Researcher: What is the target, and where does the binder sit?

Modeller: It is a DUF1931 family protein from Bradyrhizobium, possibly just one domain of it. The site is mostly helical, with hydrophobic side chains among charged and polar ones. All structures and binding effects here come from computation, with nothing measured.

Researcher: The target sequence is: MIAAVQSNQPLTSHVMSVARFERFFRIVASLDVDKQDLKRYSDFVNQKLYDLLLRAQAAAKANGRVLLEPFDLPITKGLQECIHEFERLDEEIELRPILDRLATRPPLDLAYGEDIETRLPDIAGGLSVALAHTFNIIDPGLKNPSSEHWRKCFRIFDLLLQLRERQSSQTSRRLS

The starting design, a 63-residue minibinder, is: MSERRKEAREKIREALEAIREVVPDLDLSDPEPAELLVKAARLFFGLDHDEVMEIARELLEER

Computed backbone of the complex, before any changes:
């Protein structure tokens, strides 16, 4: 009888997210993305965020800590610059719904510190900025990315991000 | 060369290899591919523009 609160069932609120998705790529990289690419974009960014969180867990455990903190994440200076760019755009592009997929993230052994939990939307935003710029890297004149462009961008992003994570002891890159 | 410079060089080489896998006709002597390498190195490794350009020139001379 009082089931009306289920109206927010689709977390990816696709109508509003589509408009922000399209606007984001146009502003950041001068790209006209296809609304059908929203799901692959969201899935990829969520996967990368989980990859960073798993690395952060390993770093926290190696240092004898029981809470994840933002400095545990293996974020390069270039990704930090993308996070800053996202923060300047943040009120127009709400990527925080990605965090509302907590139920889809693998359980971690460690609890999230409050500082890292509030930071996650900005990190997802930074990953999104980095991904958008990757299109300009593989095809500088690109305006309308195809599915092939998406696959190529994901491949480059994975290769470059994975190589950074293999260097788990970049001590000078630990964020204080 | 310093340890930091050696790490930067290896990262740029890895970025080049990743880009060549995706864009196999990449020619670093062209301005657009060189800018592409610089953007990748800045985005993923946080290297400075001048560092990347110096290292890229060195890598091109090894051909």

Modeller: Mutations are always in the binder, and any residue numbered above 63 is the target's. Each round is compared with the incumbent, the best design so far.

Researcher: The first round takes leucine 43 to serine and phenylalanine 44 to tryptophan. What do the original residues touch?

Modeller: Both are in the second helix, Leu43 against the target's His133 and Ile137, Phe44 against Phe157 and Leu160. The variant ranks far worse and has no reliable placement. Serine probably gives up hydrophobic contact while tryptophan crowds its neighbours, though either could be responsible.

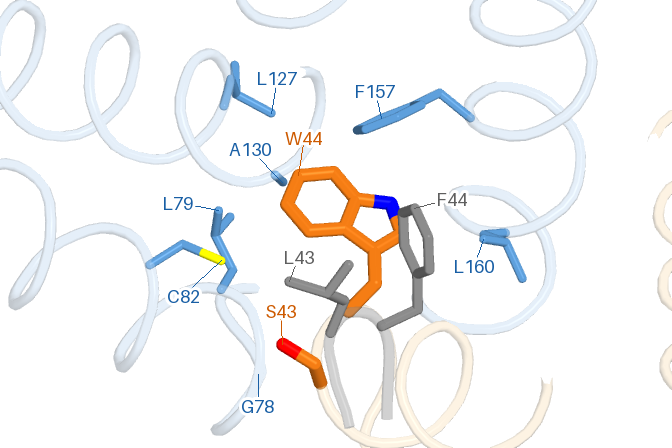
Leucine 43 to serine and phenylalanine 44 to tryptophan near the target's Ala130, Phe157 and Leu160, with old side chains gray, new ones orange and target residues blue. Only one of the repeated predictions is pictured each time, with dashes for its possible hydrogen bonds; the text counts only contacts that most of the models share.

Researcher: What about lysine 39 to tyrosine, phenylalanine 44 to aspartate and phenylalanine 45 to valine?

Modeller: Lys39 lies against Ile137, Phe44 against Phe157 and Leu160, and Phe45 against Leu160 and Arg164. This is a poorer predicted binder, and its docking is uncertain. Burying aspartate's charge among hydrophobic residues is a plausible cost.

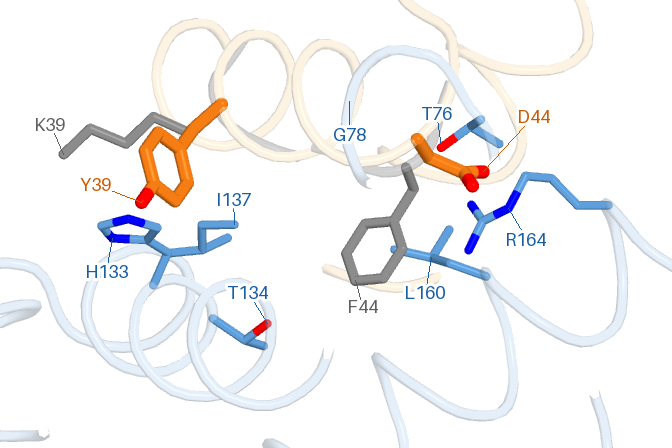
Phenylalanine 44 to aspartate and lysine 39 to tyrosine, overlaid on the earlier design's pose near the target's Ile137 and Leu160.

Researcher: And arginine 13 to glutamate with glutamate 32 to aspartate?

Modeller: These sit in the first and second helices, and neither holds a lasting contact with the target. The pair is predicted to be advantageous and becomes the incumbent. The new residues also stay clear of the target, and Leu36 loosens from Ile137, so contacts don't explain the gain.

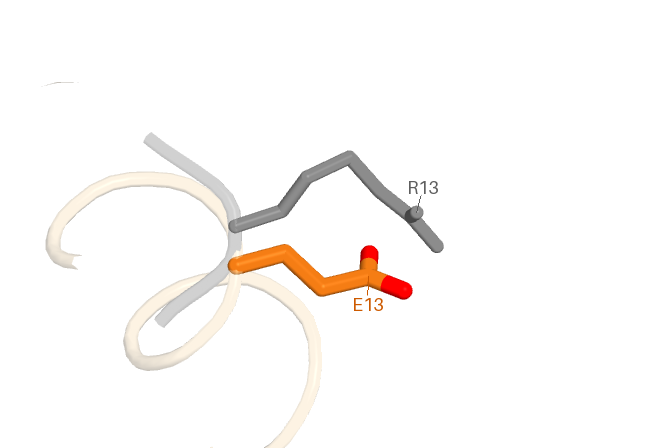
Arginine 13 to glutamate, with no target residue near enough to draw.

Researcher: Next come alanine 18 to phenylalanine and phenylalanine 45 to tryptophan.

Modeller: Ala18, in the first helix, nestles against Leu159 and Leu160, and Phe45 also meets Leu160. The mutations are predicted to be very damaging, leaving no dependable binding arrangement. Both add bulk around the same leucine, where room may be scarce.

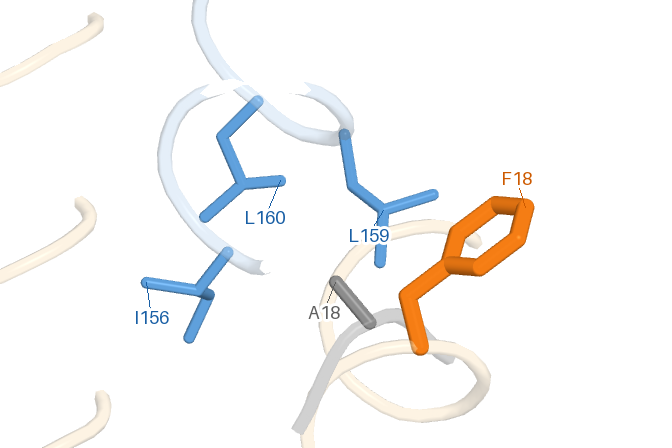
Alanine 18 to phenylalanine, overlaid on the earlier design's pose beside the target's Ile156, Leu159 and Leu160.

Researcher: How about alanine 15 to glycine, glutamate 21 to lysine and leucine 36 to methionine?

Modeller: Ala15 grazes Leu160, and Leu36 grazes Ile137 and Pro140. Glu21 forms a salt bridge with Arg155 and touches Leu159. The variant is predicted to bind much worse, with no settled position. Lysine could repel Arg155, and glycine tends to weaken helices.

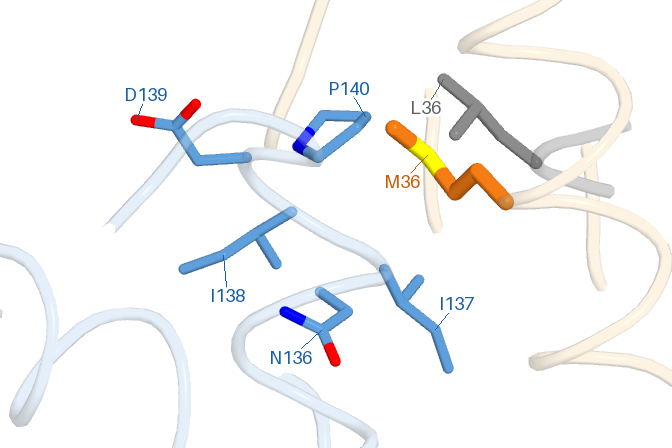
Leucine 36 to methionine near the target's Ile137, Ile138 and Pro140.

Researcher: Then isoleucine 19 to aspartate and alanine 40 to methionine?

Modeller: Ile19 lightly touches Ile156, as Ala40 does Ile137. Together the mutations are expected to reduce affinity sharply, and no trustworthy complex emerges. Aspartate brings charge to a hydrophobic spot, and methionine may be too long for its space.

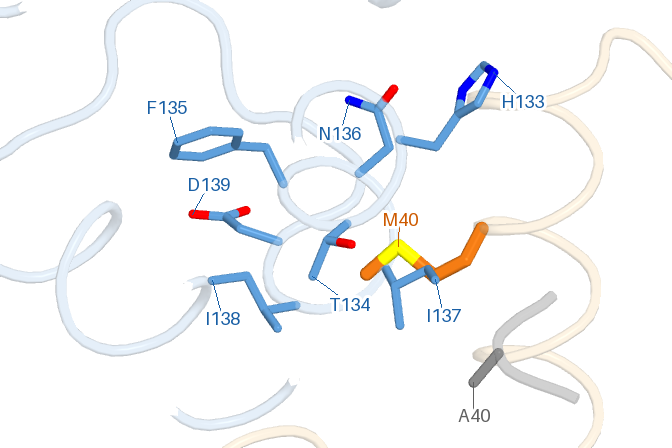
Alanine 40 to methionine, overlaid on the earlier design's pose near the target's Thr134, Ile137 and Ile138.

Researcher: What happens with phenylalanine 44 to valine and phenylalanine 45 to leucine?

Modeller: Phe44 rests among Phe157, Leu160 and Leu161, with a backbone hydrogen bond to Thr76, and Phe45 leans on Leu160. The result ranks far worse and cannot be placed reliably. Both replacements are hydrophobic, which suggests that size or ring shape matters for at least one position.

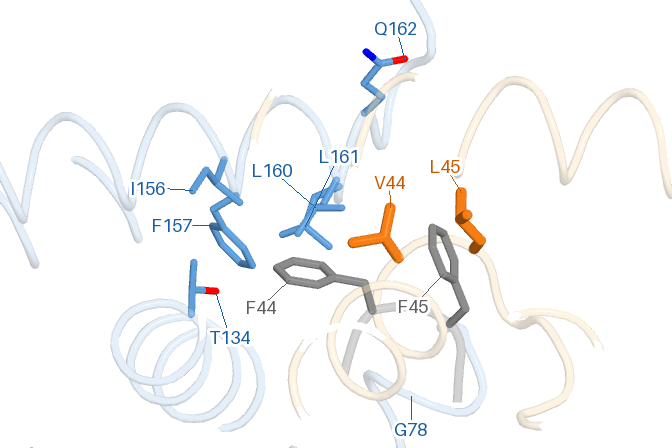
Phenylalanine 44 to valine and phenylalanine 45 to leucine by the target's Phe157, Leu160 and Leu161.

Researcher: And glutamate 14 to arginine with leucine 36 to alanine?

Modeller: Glu14 touches Leu160 and hydrogen bonds to Gln162, while Leu36 only skims Ile137 and Pro140. This is a better predicted binder, so both mutations carry forward. Arg14 keeps the bond to Gln162, Ala36 still skims Ile137, and the binder's Ala15 settles against Leu160. A closer fit of the first helix may help, but neither mutation is tested alone.

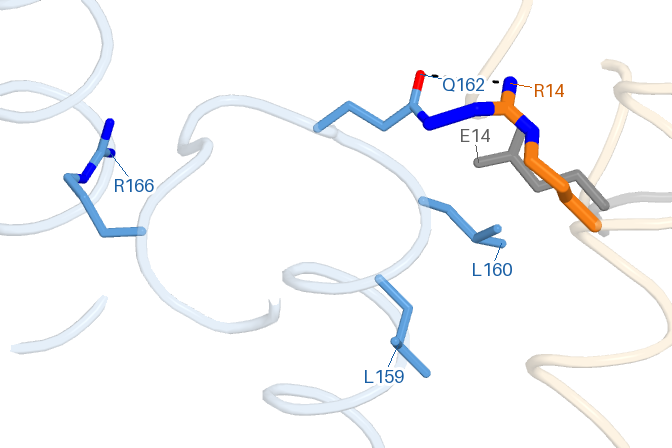
Glutamate 14 to arginine near the target's Leu159, Leu160 and Gln162.

Researcher: What of alanine 36 to lysine, phenylalanine 44 to tyrosine and phenylalanine 45 to asparagine?

Modeller: Ala36 brushes Ile137, Phe44 sits among Ile156, Phe157, Leu160 and Leu161, and Phe45 covers Leu160. The set is predicted to be strongly damaging. Tyr44 gains a hydrogen bond to Thr134 but loses Ile156, while Lys36 and Asn45 make only glancing contacts. The new bond apparently cannot repay the lost hydrophobic packing.

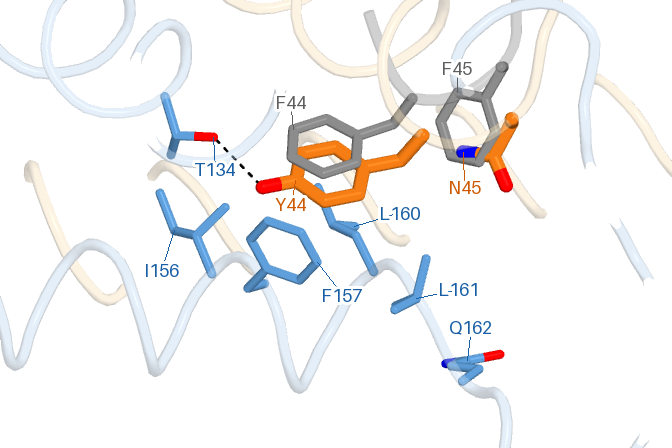
Phenylalanine 44 to tyrosine and phenylalanine 45 to asparagine near the target's Thr134, Phe157 and Leu160.

Researcher: Now glutamate 21 to aspartate, valine 23 to serine and phenylalanine 44 to alanine?

Modeller: Glu21 pairs with Arg155, Val23 in the loop after the first helix meets Ile138, and Phe44 fills its hydrophobic pocket. Predicted binding is far worse, with the docking unresolved. Every side chain shrinks or shortens its reach, probably emptying the pocket and straining the salt bridge.

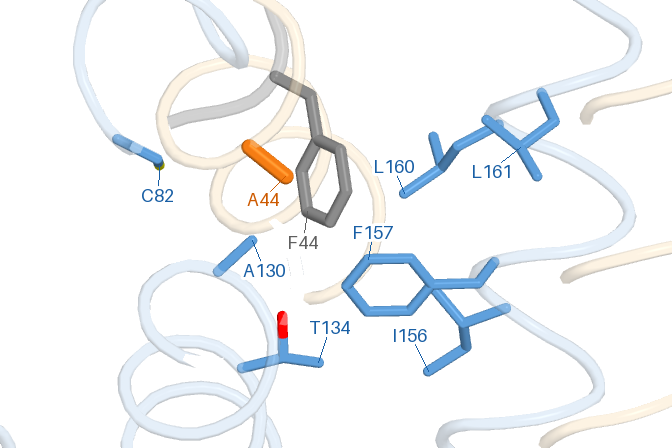
Phenylalanine 44 to alanine among the target's Ile156, Phe157, Leu160 and Leu161.

Researcher: How do glutamate 21 to serine and leucine 43 to phenylalanine fare?

Modeller: Glu21 holds that salt bridge, and Leu43 rests on Ala130. The variant ranks worse. Ser21 merely brushes Leu159, and Phe43 lies against His133 instead. The binder's Ile19 and Ala36 gain contact with Ile137, but Phe44 loses Ile156. The missing charge pair or an ill-fitting ring could account for the drop.

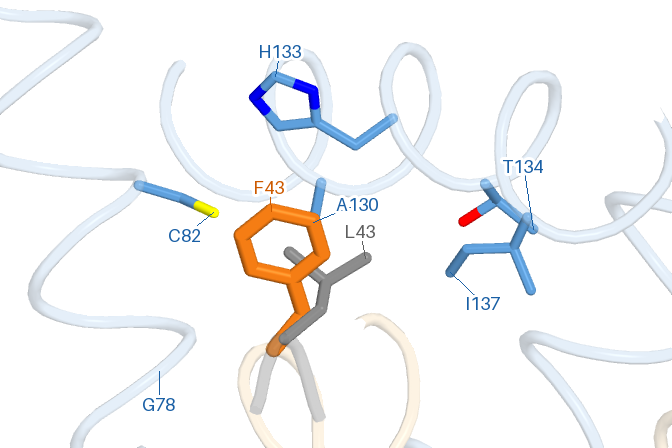
Leucine 43 to phenylalanine beside the target's Ala130, His133 and Ile137.

Researcher: What about lysine 11 to glutamine, isoleucine 19 to leucine and valine 23 to leucine?

Modeller: Lys11 stays clear of the target, Ile19 grazes Ile156, and Val23 contacts Ile138. These mutations are expected to enhance affinity, and all enter the incumbent. Gln11 remains clear, Leu19 brushes Ile137 as well as Ile156, and Leu23 keeps Ile138. The leucines may fit these isoleucines better, although contacts change little.

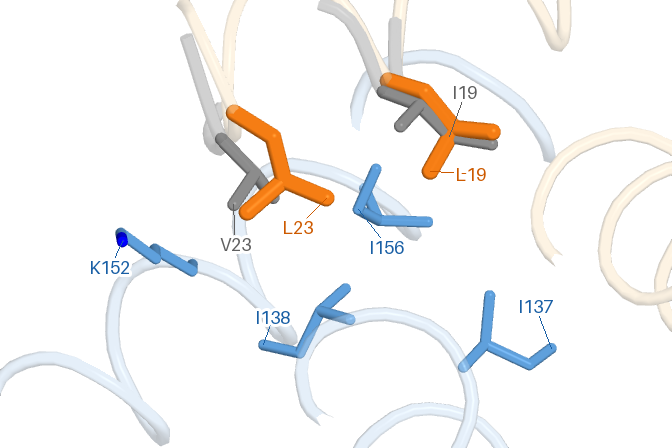
Valine 23 to leucine and isoleucine 19 to leucine near the target's Ile137, Ile138 and Ile156.

Researcher: And alanine 34 to leucine, alanine 40 to valine and valine 52 to alanine?

Modeller: Only Ala40 contacts the target, at Ile137; Ala34 and the third helix's Val52 do not. The variant is predicted to bind better and takes over as incumbent. Val40 keeps Ile137 while the other two stay off the interface. Glu21 gains Leu159, and Leu43 trades Ile137 for Thr134. Valine's modest extra bulk may help, though the credit cannot be divided.

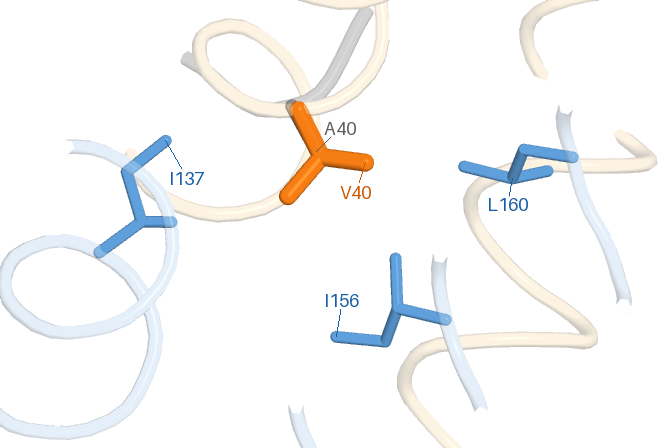
Alanine 40 to valine near the target's Ile137, Ile156 and Leu160.

Researcher: Next, alanine 18 to valine and glycine 46 to glutamine?

Modeller: Ala18 sits against Leu159 and Leu160, and Gly46, in a loop, makes a backbone hydrogen bond to Lys77. The design ranks much worse. Val18 adds Ile156, Gln46 bonds to Lys77's backbone, and other contacts appear. However, the binder shifts, and Arg14 loses its hydrogen bonds to the backbone of Leu159 and Leu160. Valine may wedge the first helix out of place.

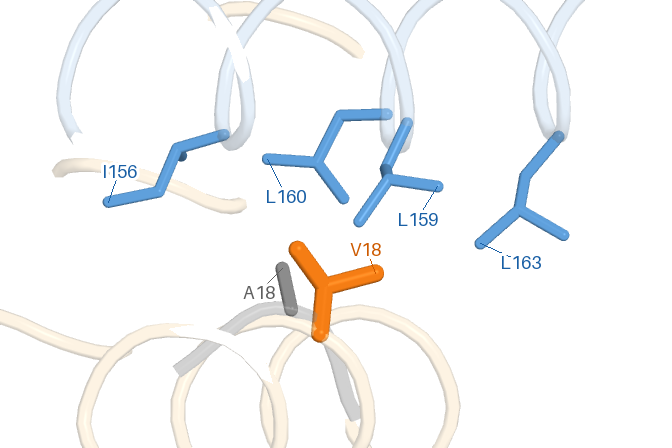
Alanine 18 to valine beside the target's Ile156, Leu159 and Leu160.

Researcher: What about isoleucine 12 to valine, leucine 16 to methionine and aspartate 32 to glutamate?

Modeller: None of them touches the target consistently. The combination is predicted to be advantageous and is kept, restoring the original Glu32. The replacements stay off the interface, and Val22 loses a backbone hydrogen bond to Lys152, so the contacts offer no explanation.

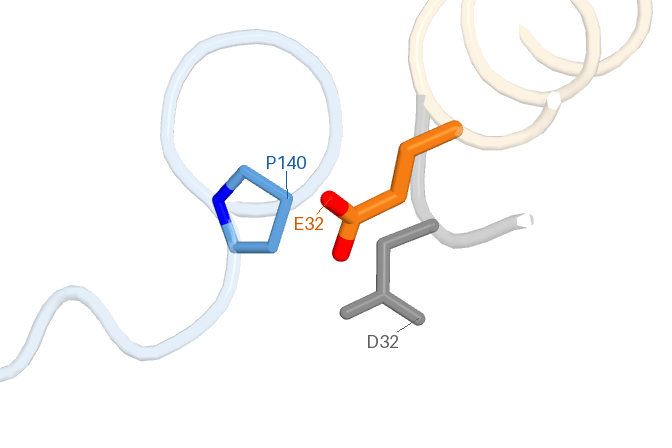
Aspartate 32 to glutamate near the target's Pro140.

Researcher: And leucine 19 to valine, alanine 36 to leucine and leucine 43 to alanine?

Modeller: Leu19 brushes Ile138 and Ile156, Ala36 brushes Ile137, and Leu43 lies across Ala130, His133 and Thr134. This is a far poorer predicted binder. Leu36 reaches Ile137 and Ile138, but Val19 loses touch, Ala43 only grazes Gly78 and Ile137, and Val40 leaves Ile137. Added bulk at 36 seems no substitute for that packing.

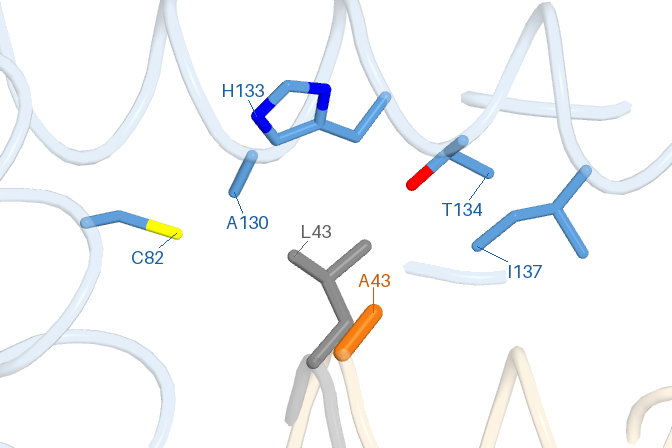
Leucine 43 to alanine near the target's Ala130, His133 and Thr134.

Researcher: How about alanine 18 to asparagine, valine 22 to tyrosine and leucine 43 to isoleucine?

Modeller: Ala18 meets Leu159 and Leu160, Val22 meets Lys152, Arg155 and Ile156, and Leu43 spans Ala130, His133 and Thr134. A large reduction in affinity is expected. The binder moves: Asn18 ends up at Leu163, Tyr22 just skims Arg155 and Leu159, and Ile43 loses Thr134. Despite new contacts elsewhere, Glu21's salt bridge and Arg14's bond to Leu160 disappear. Larger residues probably displace the first helix.

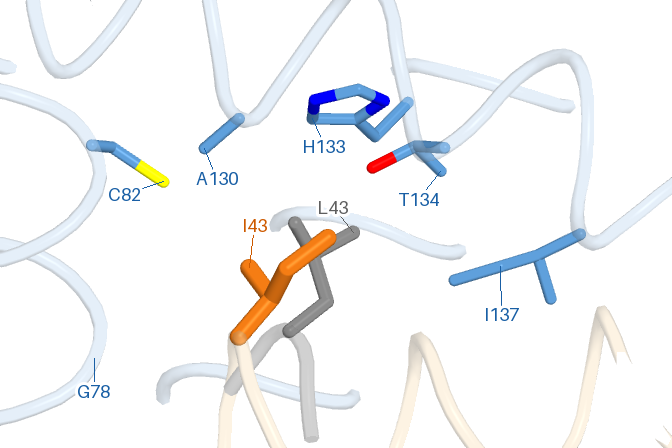
Leucine 43 to isoleucine beside the target's Ala130, His133 and Thr134.

Researcher: Then glutamate 17 to aspartate, valine 22 to methionine and arginine 63 to lysine?

Modeller: Val22 contacts Lys152, Arg155 and Ile156, while Glu17 and the terminal Arg63 have no regular partner. The variant ranks worse. Met22 keeps the same neighbours and the others gain none, so contacts leave this unexplained.

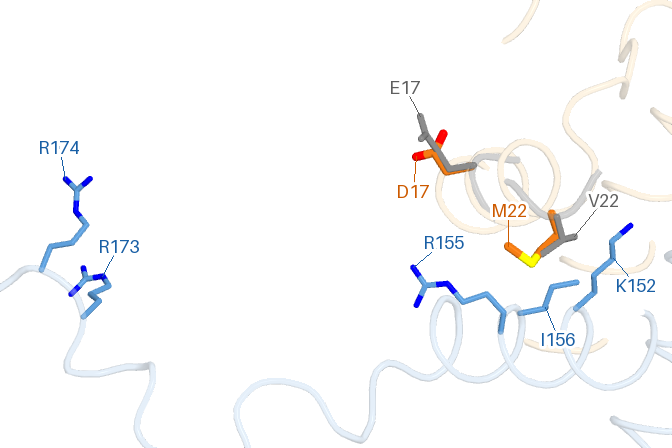
Valine 22 to methionine and glutamate 17 to aspartate near the target's Lys152, Arg155 and Ile156.

Researcher: What of arginine 14 to asparagine, leucine 43 to aspartate and phenylalanine 45 to methionine?

Modeller: Arg14 lies against Leu160 and bonds to its backbone, Leu43 covers Ala130, His133 and Thr134, and Phe45 rests on Leu160. The mutations are predicted to be severely damaging. Asn14 touches Leu163 instead, Asp43 hydrogen bonds to His133, and Met45 only grazes Gly78 and Leu160. Again, a polar bond seems a poor trade for hydrophobic contact.

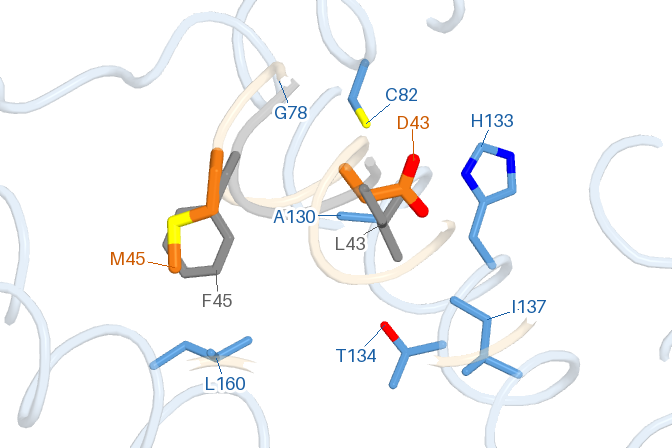
Leucine 43 to aspartate and phenylalanine 45 to methionine near the target's Ala130, His133 and Leu160.

Researcher: Which design is best overall?

Modeller: The incumbent from round 15, which also carries rounds 3, 8, 12 and 13, with position 32 back at glutamate. It ranks far better than the start, and its interface is predicted with confidence. Its sequence is: MSERRKEAREQVERAMEALREVLPDLDLSDPEPLEALVKVARLFFGLDHDEAMEIARELLEER

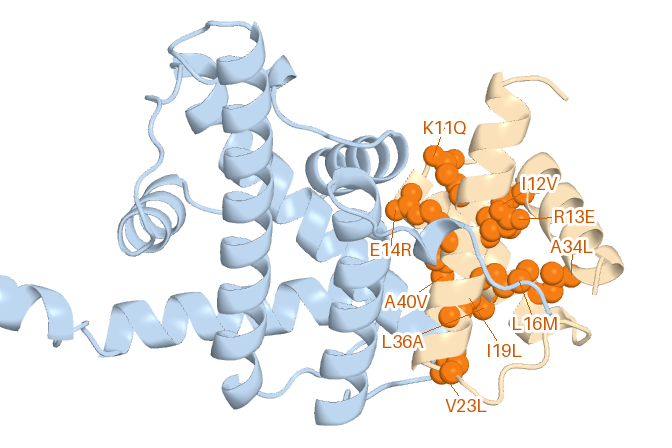
The final complex, with the target pale blue, the binder pale orange and side chains that differ from the start as orange spheres.

Researcher: So what does this target want from a binder?

Modeller: The predictions favor a close hydrophobic fit. On the binder's second helix, that means Phe44 against Ile156, Phe157 and Leu160, Phe45 on Leu160, and Leu43 across Ala130, His133 and Thr134, with Lys39 and Val40 at Ile137. On the first helix, they favor a small Ala18 at Leu159 and Leu160, a compact Val22 at Ile156, Glu21 pairing with Arg155, and Arg14 reaching Leu160's backbone. Leu23 covers Ile138 from the loop.

They argue against enlarging position 18, removing Glu21's charge, or making positions 43 to 45 polar, smaller or bulkier. Because mutations come in groups, these preferences are inferences, and some predicted gains arise from positions that never settle against the target.